# Reshaping a nanobody against an antibiotic biosynthesis monooxygenase

The target was an antibiotic biosynthesis monooxygenase from Pseudomonadota.

Target sequence: MLYMVFSGTIKDGKTEEFYRDIAAVSQKLTLQHDKAVVYQWHRDEENENRFFLNEQWESVEDLHAHFETLYKAFGPAKPTERLPSKILDYLDEARVNFYQTVG

Starting nanobody, numbered sequentially along the chain: QVQLVESGGGLVQAGGSLRLSCAASGLSAVVYDLAWFRRAPGKEREFVAAIFDIRGSTYYADSVKGRFTISRDHAKNTVSLQMNSLRPEDTAVYYCAAKIFSSLRIETDEDKYKYWGQGTRVTVSA

The predicted pose of the binder on its target:
């Protein structure tokens, strides 16, 4: 079981577009086509430019298939990058973190 | 616990080839990026090549592009470095390194890699 969070800061003036064209679209496609256990975008209550995506996957293979879904929907990543340029071009910074359950 | 063990080092003539292997064990169920670094005598450790876990995308230092190929075998939990057209300047101890992927770009800074092997020595004679 993979427990991961994708988080970042959306460029000024791009928040509505990002949530509409990236977050909502990816949410729908992922729940329709991928084997996500949890896949839910969240926005910060006080800073609209901050987000996190809570993800849970049963296997690395399911996560690999999910990246293919993203490339089909949003186009290619640069060779040295993991996510489609269309997604990353909205962001000032972003990161992925993996977690272990406690207790 | 994560352990990385390099093998395949040795003495080779300039223009020759050598294949290094790195066996990984103790990796958790998370995603790891793998890289090779090297330290030449009297020099600081430098980046050689990296491979992403998910895409298998590769990135090479300029000094080795076109000559070295990094590859990964998920079934054997190994990463390999095929070194062709070797030069005396390639003489170094080669290190396998791993990090949990947490950045969205290939990482070339050794300080970002958490797990390291003990190294394997490659000597390229003129």

All structures and binding effects were computed, not measured.

## Trial 1: Ala29Tyr, Asp33Tyr and Phe101Glu

The starting nanobody, the first template, received three substitutions. In its CDR1, Ala29 grazed target Leu2 and Asp33 formed a salt bridge with target Arg82. In CDR3, Phe101 lay against target Arg82, Val96 and Phe98.

Predicted binding was greatly reduced, and the template was kept. The variant could not be placed reliably on the target. Removing a salt bridge and an aromatic contact together may have been too costly.

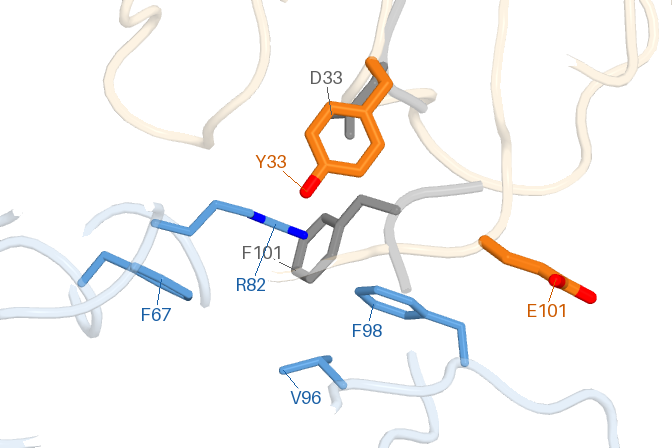
Phe101Glu and Asp33Tyr, with old side chains gray, new ones orange and target Phe67, Arg82, Val96 and Phe98 blue. The close-ups each come from a single predicted structure, whose polar contacts are dashed; the description keeps to bonds found in a majority of the models.

## Trial 2: Arg55Thr, Leu104Phe and Ile106Leu

Arg55 in CDR2 touched target Tyr71 and hydrogen-bonded to the target backbone at Lys78 and Glu81. In CDR3, Leu104 met target Phe6, Leu83 and Ala94, while Ile106 rested on target Thr80.

Predicted affinity increased, and this variant became the template. Phe104 kept the leucine's partners and added target Phe67, Leu88 and Val96. Thr55 retained only the Tyr71 contact, and Leu106 behaved like the isoleucine. Better filling of a hydrophobic pocket by the ring was a plausible cause, though no substitution was isolated here.

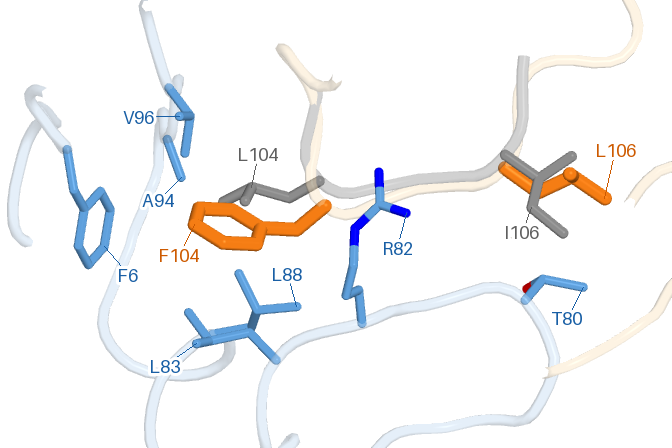
Leu104Phe and Ile106Leu among target Phe6, Thr80, Leu83, Leu88 and Val96.

## Trial 3: Phe101Glu and Ser103Gln

In the template's CDR3, Phe101 contacted target Phe67, Arg82, Val96 and Phe98, and the backbone of Ser103 hydrogen-bonded to Arg82.

Computed binding went down. Glu101 formed a salt bridge with target Arg82 but gave up the ring's packing, and Gln103 lost the hydrogen bond, only brushing target Ala94 and Arg95. The new charge pair apparently did not repay those losses.

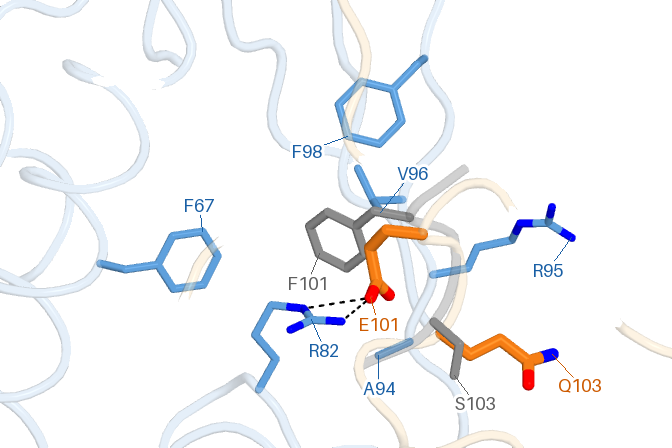
Phe101Glu and Ser103Gln near target Phe67, Arg82, Arg95, Val96 and Phe98.

## Trial 4: Ala29Ser

Ala29 in CDR1 sat at the rim of the interface, in faint contact with target Leu2 and Val60.

Predicted binding was improved, so Ser29 joined the template. It only skimmed target Met1, Leu2 and Phe98, and CDR2 lost some packing. A small polar group may suit a partly exposed edge, but the contacts did not explain the gain.

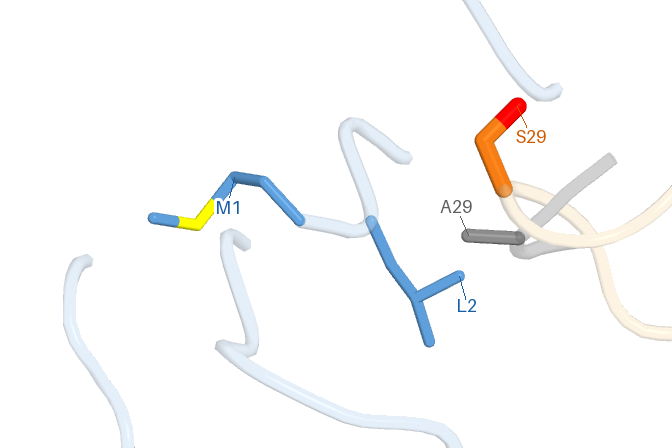
Ala29Ser beside target Met1 and Leu2.

## Trial 5: Phe52Val and Ile54Thr

Both substitutions shrank CDR2 side chains. Phe52 had leaned on target Glu81 and Arg82, and Ile54 on target Phe67 and Arg82.

Predicted affinity decreased sharply. Val52 reached only Arg82, while Thr54 met target His64 and Phe67. The backbone of binder Asp53 also lost its hydrogen bond to Arg82, suggesting that the loop held this arginine less well.

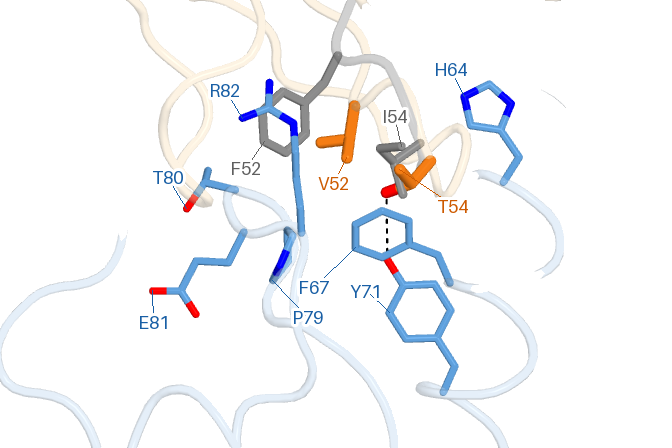
Ile54Thr and Phe52Val with target His64, Phe67, Glu81 and Arg82.

## Trial 6: Asp33Glu and Thr55Arg

Binder Asp33 paired with the charge of target Arg82, and binder Thr55 now rested against the same residue.

The result was a large drop in computed binding. Glu33 made no lasting contact, although the restored Arg55 touched target Tyr71 and formed a salt bridge with target Glu68. Glutamate's extra carbon may have misplaced its charge, but either substitution could have contributed.

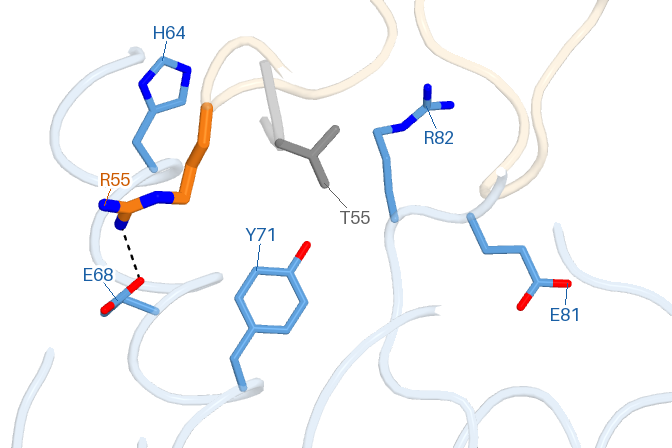
Thr55Arg near target His64, Glu68, Tyr71 and Arg82.

## Trial 7: Ser29Tyr, Ile54Gln and Thr55Asn

Binder Ser29 lay lightly against target Met1, Leu2 and Phe98. In CDR2, Ile54 touched target Phe67 and, together with Thr55, target Arg82.

Predicted binding was much reduced, despite new hydrogen bonds from Gln54 to target Arg82 and from Asn55 to target Tyr71. Tyr29 merely grazed target Leu2, and binder Asp53 lost its backbone bond to Arg82. Amides must shed water to enter an interface, a cost the new bonds perhaps failed to cover.

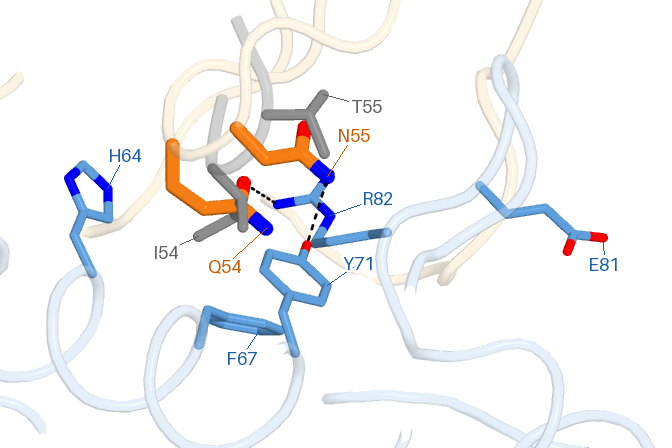
Ile54Gln and Thr55Asn facing target His64, Phe67, Tyr71 and Arg82.

## Trial 8: Arg105Lys

In this template, Arg105 of CDR3 made only glancing contact with target Thr80 and Glu81.

Predicted binding was essentially unchanged, and arginine stayed. Lys105 sat just as loosely by target Thr80, Glu81 and Arg82, consistent with a peripheral position where one positive side chain could replace another.

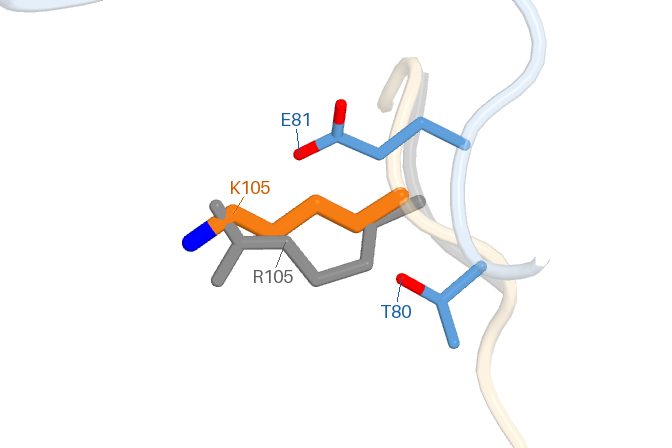
Arg105Lys beside target Thr80 and Glu81.

## Trial 9: Val31Leu and Tyr59Phe

Val31 in CDR1 contacted target Val60 and Phe98. Tyr59 in CDR2 rested on target Thr80 and hydrogen-bonded to the target backbone at Pro79 and Thr80.

Computed binding went up, and both substitutions entered the template. Leu31 extended to target Leu63, and binder Ile54 gained target Tyr71, whereas Phe59 had no persistent partner. The added hydrophobic packing probably outweighed the lost hydrogen bonds, though the two substitutions were not separated.

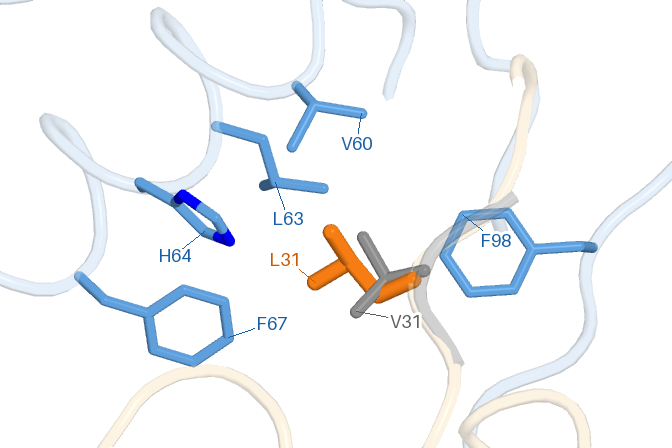
Val31Leu among target Val60, Leu63, His64, Phe67 and Phe98.

## Trial 10: Arg105Asn

In the updated template, binder Arg105 formed a salt bridge with target Glu81.

Predicted affinity stayed about level, so the template was retained. Asn105 only brushed target Thr80, Glu81 and Arg82. The salt bridge seemed to be worth little, as is common for charge pairs exposed to water.

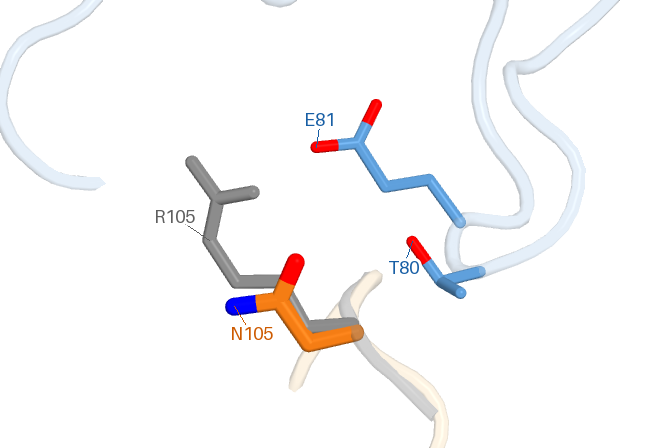
Arg105Asn next to target Thr80 and Glu81.

## Trial 11: Ser103Ala

This substitution removed a hydroxyl from CDR3, where Ser103 hydrogen-bonded through its backbone to target Arg82.

Computed binding fell steeply. Ala103 kept that bond, although binder Ile54 slipped off target Tyr71 and binder Leu106 off Arg82. These changes hardly accounted for so large an effect; the hydroxyl may have helped shape the loop.

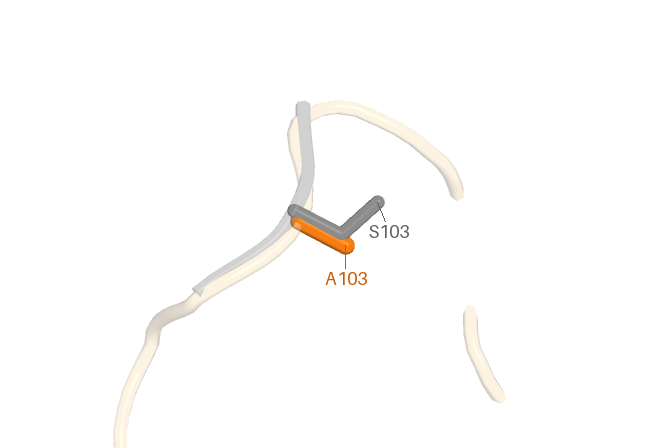
Ser103Ala, with no target residue near enough to be drawn.

## Trial 12: Ile100Val

Ile100 in CDR3 packed against the ring of target Phe98.

With valine in its place, predicted affinity decreased. One carbon shorter, Val100 scarcely reached the ring, suggesting that this contact depended on the isoleucine's full length.

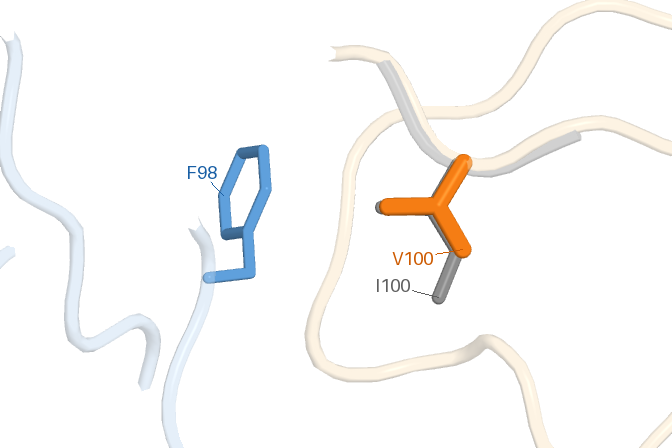
Ile100Val beside target Phe98.

## Trial 13: Phe104Ile

Binder Phe104 was surrounded by target Phe6, Phe67, Arg82, Leu83, Leu88, Ala94 and Val96.

Predicted binding was strongly reduced. Ile104 preserved a backbone hydrogen bond with Arg82 but packed against only Leu83, Leu88 and Ala94, and CDR2 lost contacts with Arg82. This single substitution supported the idea that the pocket favored a large ring.

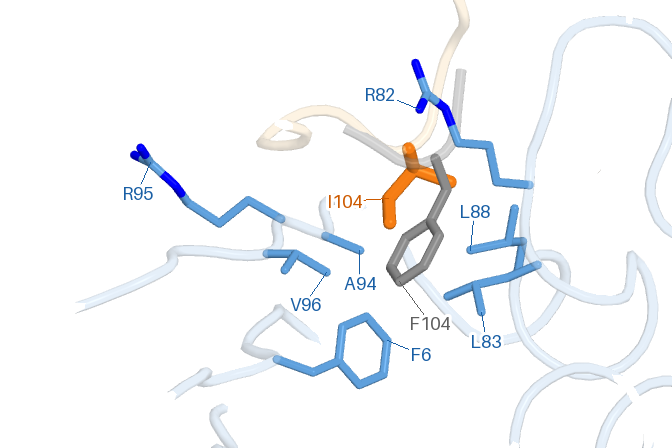
Phe104Ile among target Phe6, Arg82, Leu83, Leu88, Ala94 and Val96.

## Trial 14: Leu31Pro

Leu31 in CDR1 spanned target Val60, Leu63 and Phe98.

The substitution lowered computed binding. Pro31 kept Val60 and Phe98 but missed Leu63, and binder Ile54 lost target Tyr71. The original valine had also fallen short of Leu63, so reach probably mattered, though proline may have constrained the loop as well.

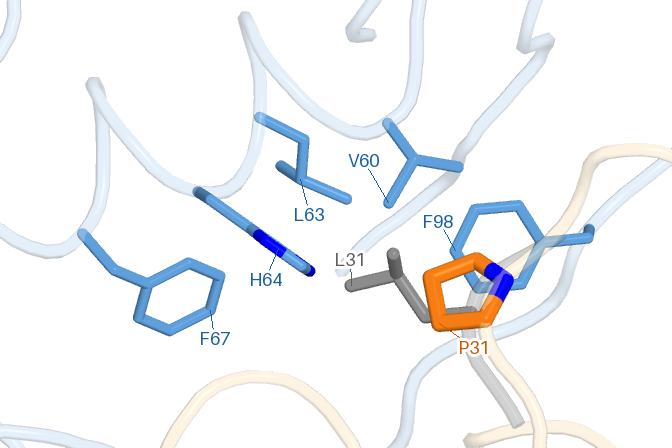
Leu31Pro near target Val60, Leu63 and Phe98.

## Trial 15: Val30Lys and Ile54Tyr

Val30 in CDR1 touched target Phe98, while Ile54 in CDR2 sat among target Phe67, Tyr71 and Arg82.

A large decrease in predicted affinity followed. Lys30 still touched Phe98, but binder Leu31 no longer did. Tyr54 lay against target His64 and Phe67, and binder Asp53 lost its hydrogen bonds to His64 and Arg82. The added charge, the added bulk or both may have displaced the loops.

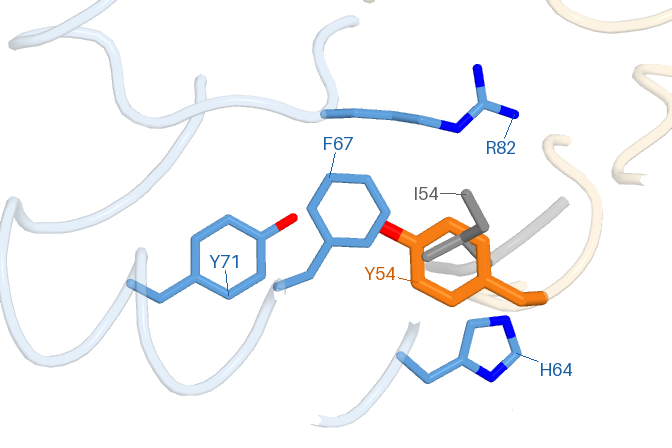
Ile54Tyr with target His64, Phe67, Tyr71 and Arg82, the old binder overlaid on the new pose.

## Trial 16: Ile54Phe

Binder Ile54, in contact with target Phe67, Tyr71 and Arg82, was replaced on its own.

Computed binding went far down. Phe54 exchanged Tyr71 for target His64, binder Asp53 again lost its hydrogen bonds, and binder Thr55 left Arg82. Since phenylalanine is also hydrophobic, its size and shape were the likely problem.

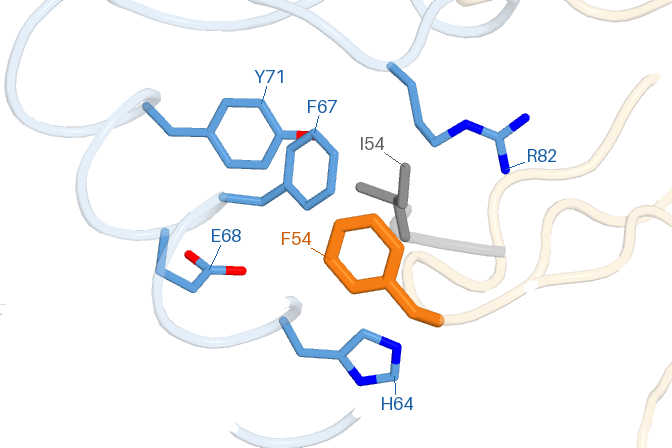
Ile54Phe among target His64, Phe67, Glu68, Tyr71 and Arg82.

## Trial 17: Leu31Val, Phe104Leu and Leu106Ile

Three binder positions returned to their starting residues. Leu31 had covered target Val60, Leu63 and Phe98, Phe104 had filled the hydrophobic pocket, and Leu106 had touched target Thr80 and Arg82.

Predicted binding was greatly reduced. Val31 lost target Leu63, Leu104 lost partners including target Phe6, Phe67, Leu88 and Val96, and Ile106 lost target Arg82. Thinner packing was the probable cause, in line with trials 13 and 14.

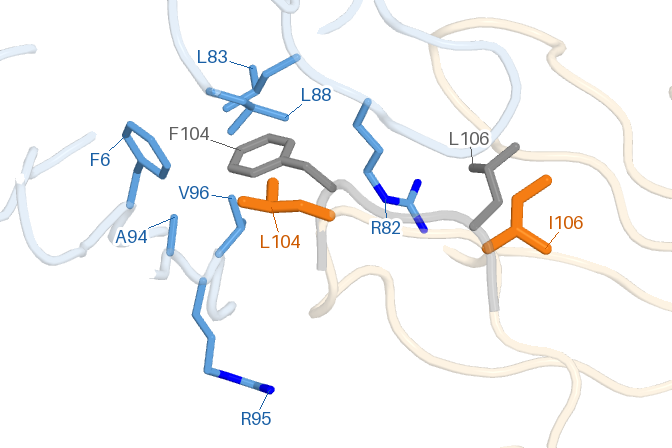
Phe104Leu and Leu106Ile with target Phe6, Arg82, Leu83, Leu88 and Val96.

## The resulting design and what the target favors

The best design was the template from trial 9, carrying Ala29Ser, Val31Leu, Arg55Thr, Tyr59Phe, Leu104Phe and Ile106Leu. Its predicted binding was greatly improved over the start, and its interface was modelled with confidence.

Final sequence: QVQLVESGGGLVQAGGSLRLSCAASGLSSVLYDLAWFRRAPGKEREFVAAIFDITGSTFYADSVKGRFTISRDHAKNTVSLQMNSLRPEDTAVYYCAAKIFSSFRLETDEDKYKYWGQGTRVTVSA

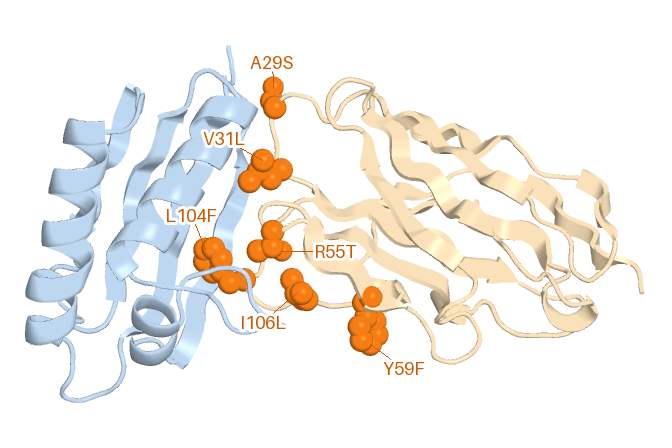
The whole final complex, with the target pale blue, the binder pale orange and side chains that differ from the start as orange spheres.

The predictions favor hydrophobic side chains sized to each site. On the binder, that means phenylalanine at 104 for the pocket around target Phe6, Leu83 and Leu88, leucine at 31 to reach target Leu63, and Ile100 and Phe101 against target Phe98.

They also favor enclosing target Arg82 with a salt bridge from binder Asp33, packing from Ile54 and Thr55, and backbone hydrogen bonds from binder positions 53, 103 and 104. Serine is preferred to alanine at binder positions 29 and 103, for reasons the contacts leave open, while 105 tolerates lysine or asparagine.

The changes to avoid are shorter side chains at binder positions 31 and 100, loss of the ring at 104 and an aromatic ring at 54. Polar residues at 54, glutamate at 101 and replacements for Asp33 also accompanied lower predicted affinity, though only tested in combinations. New polar bonds did not rescue any variant that loosened the hold on target Arg82.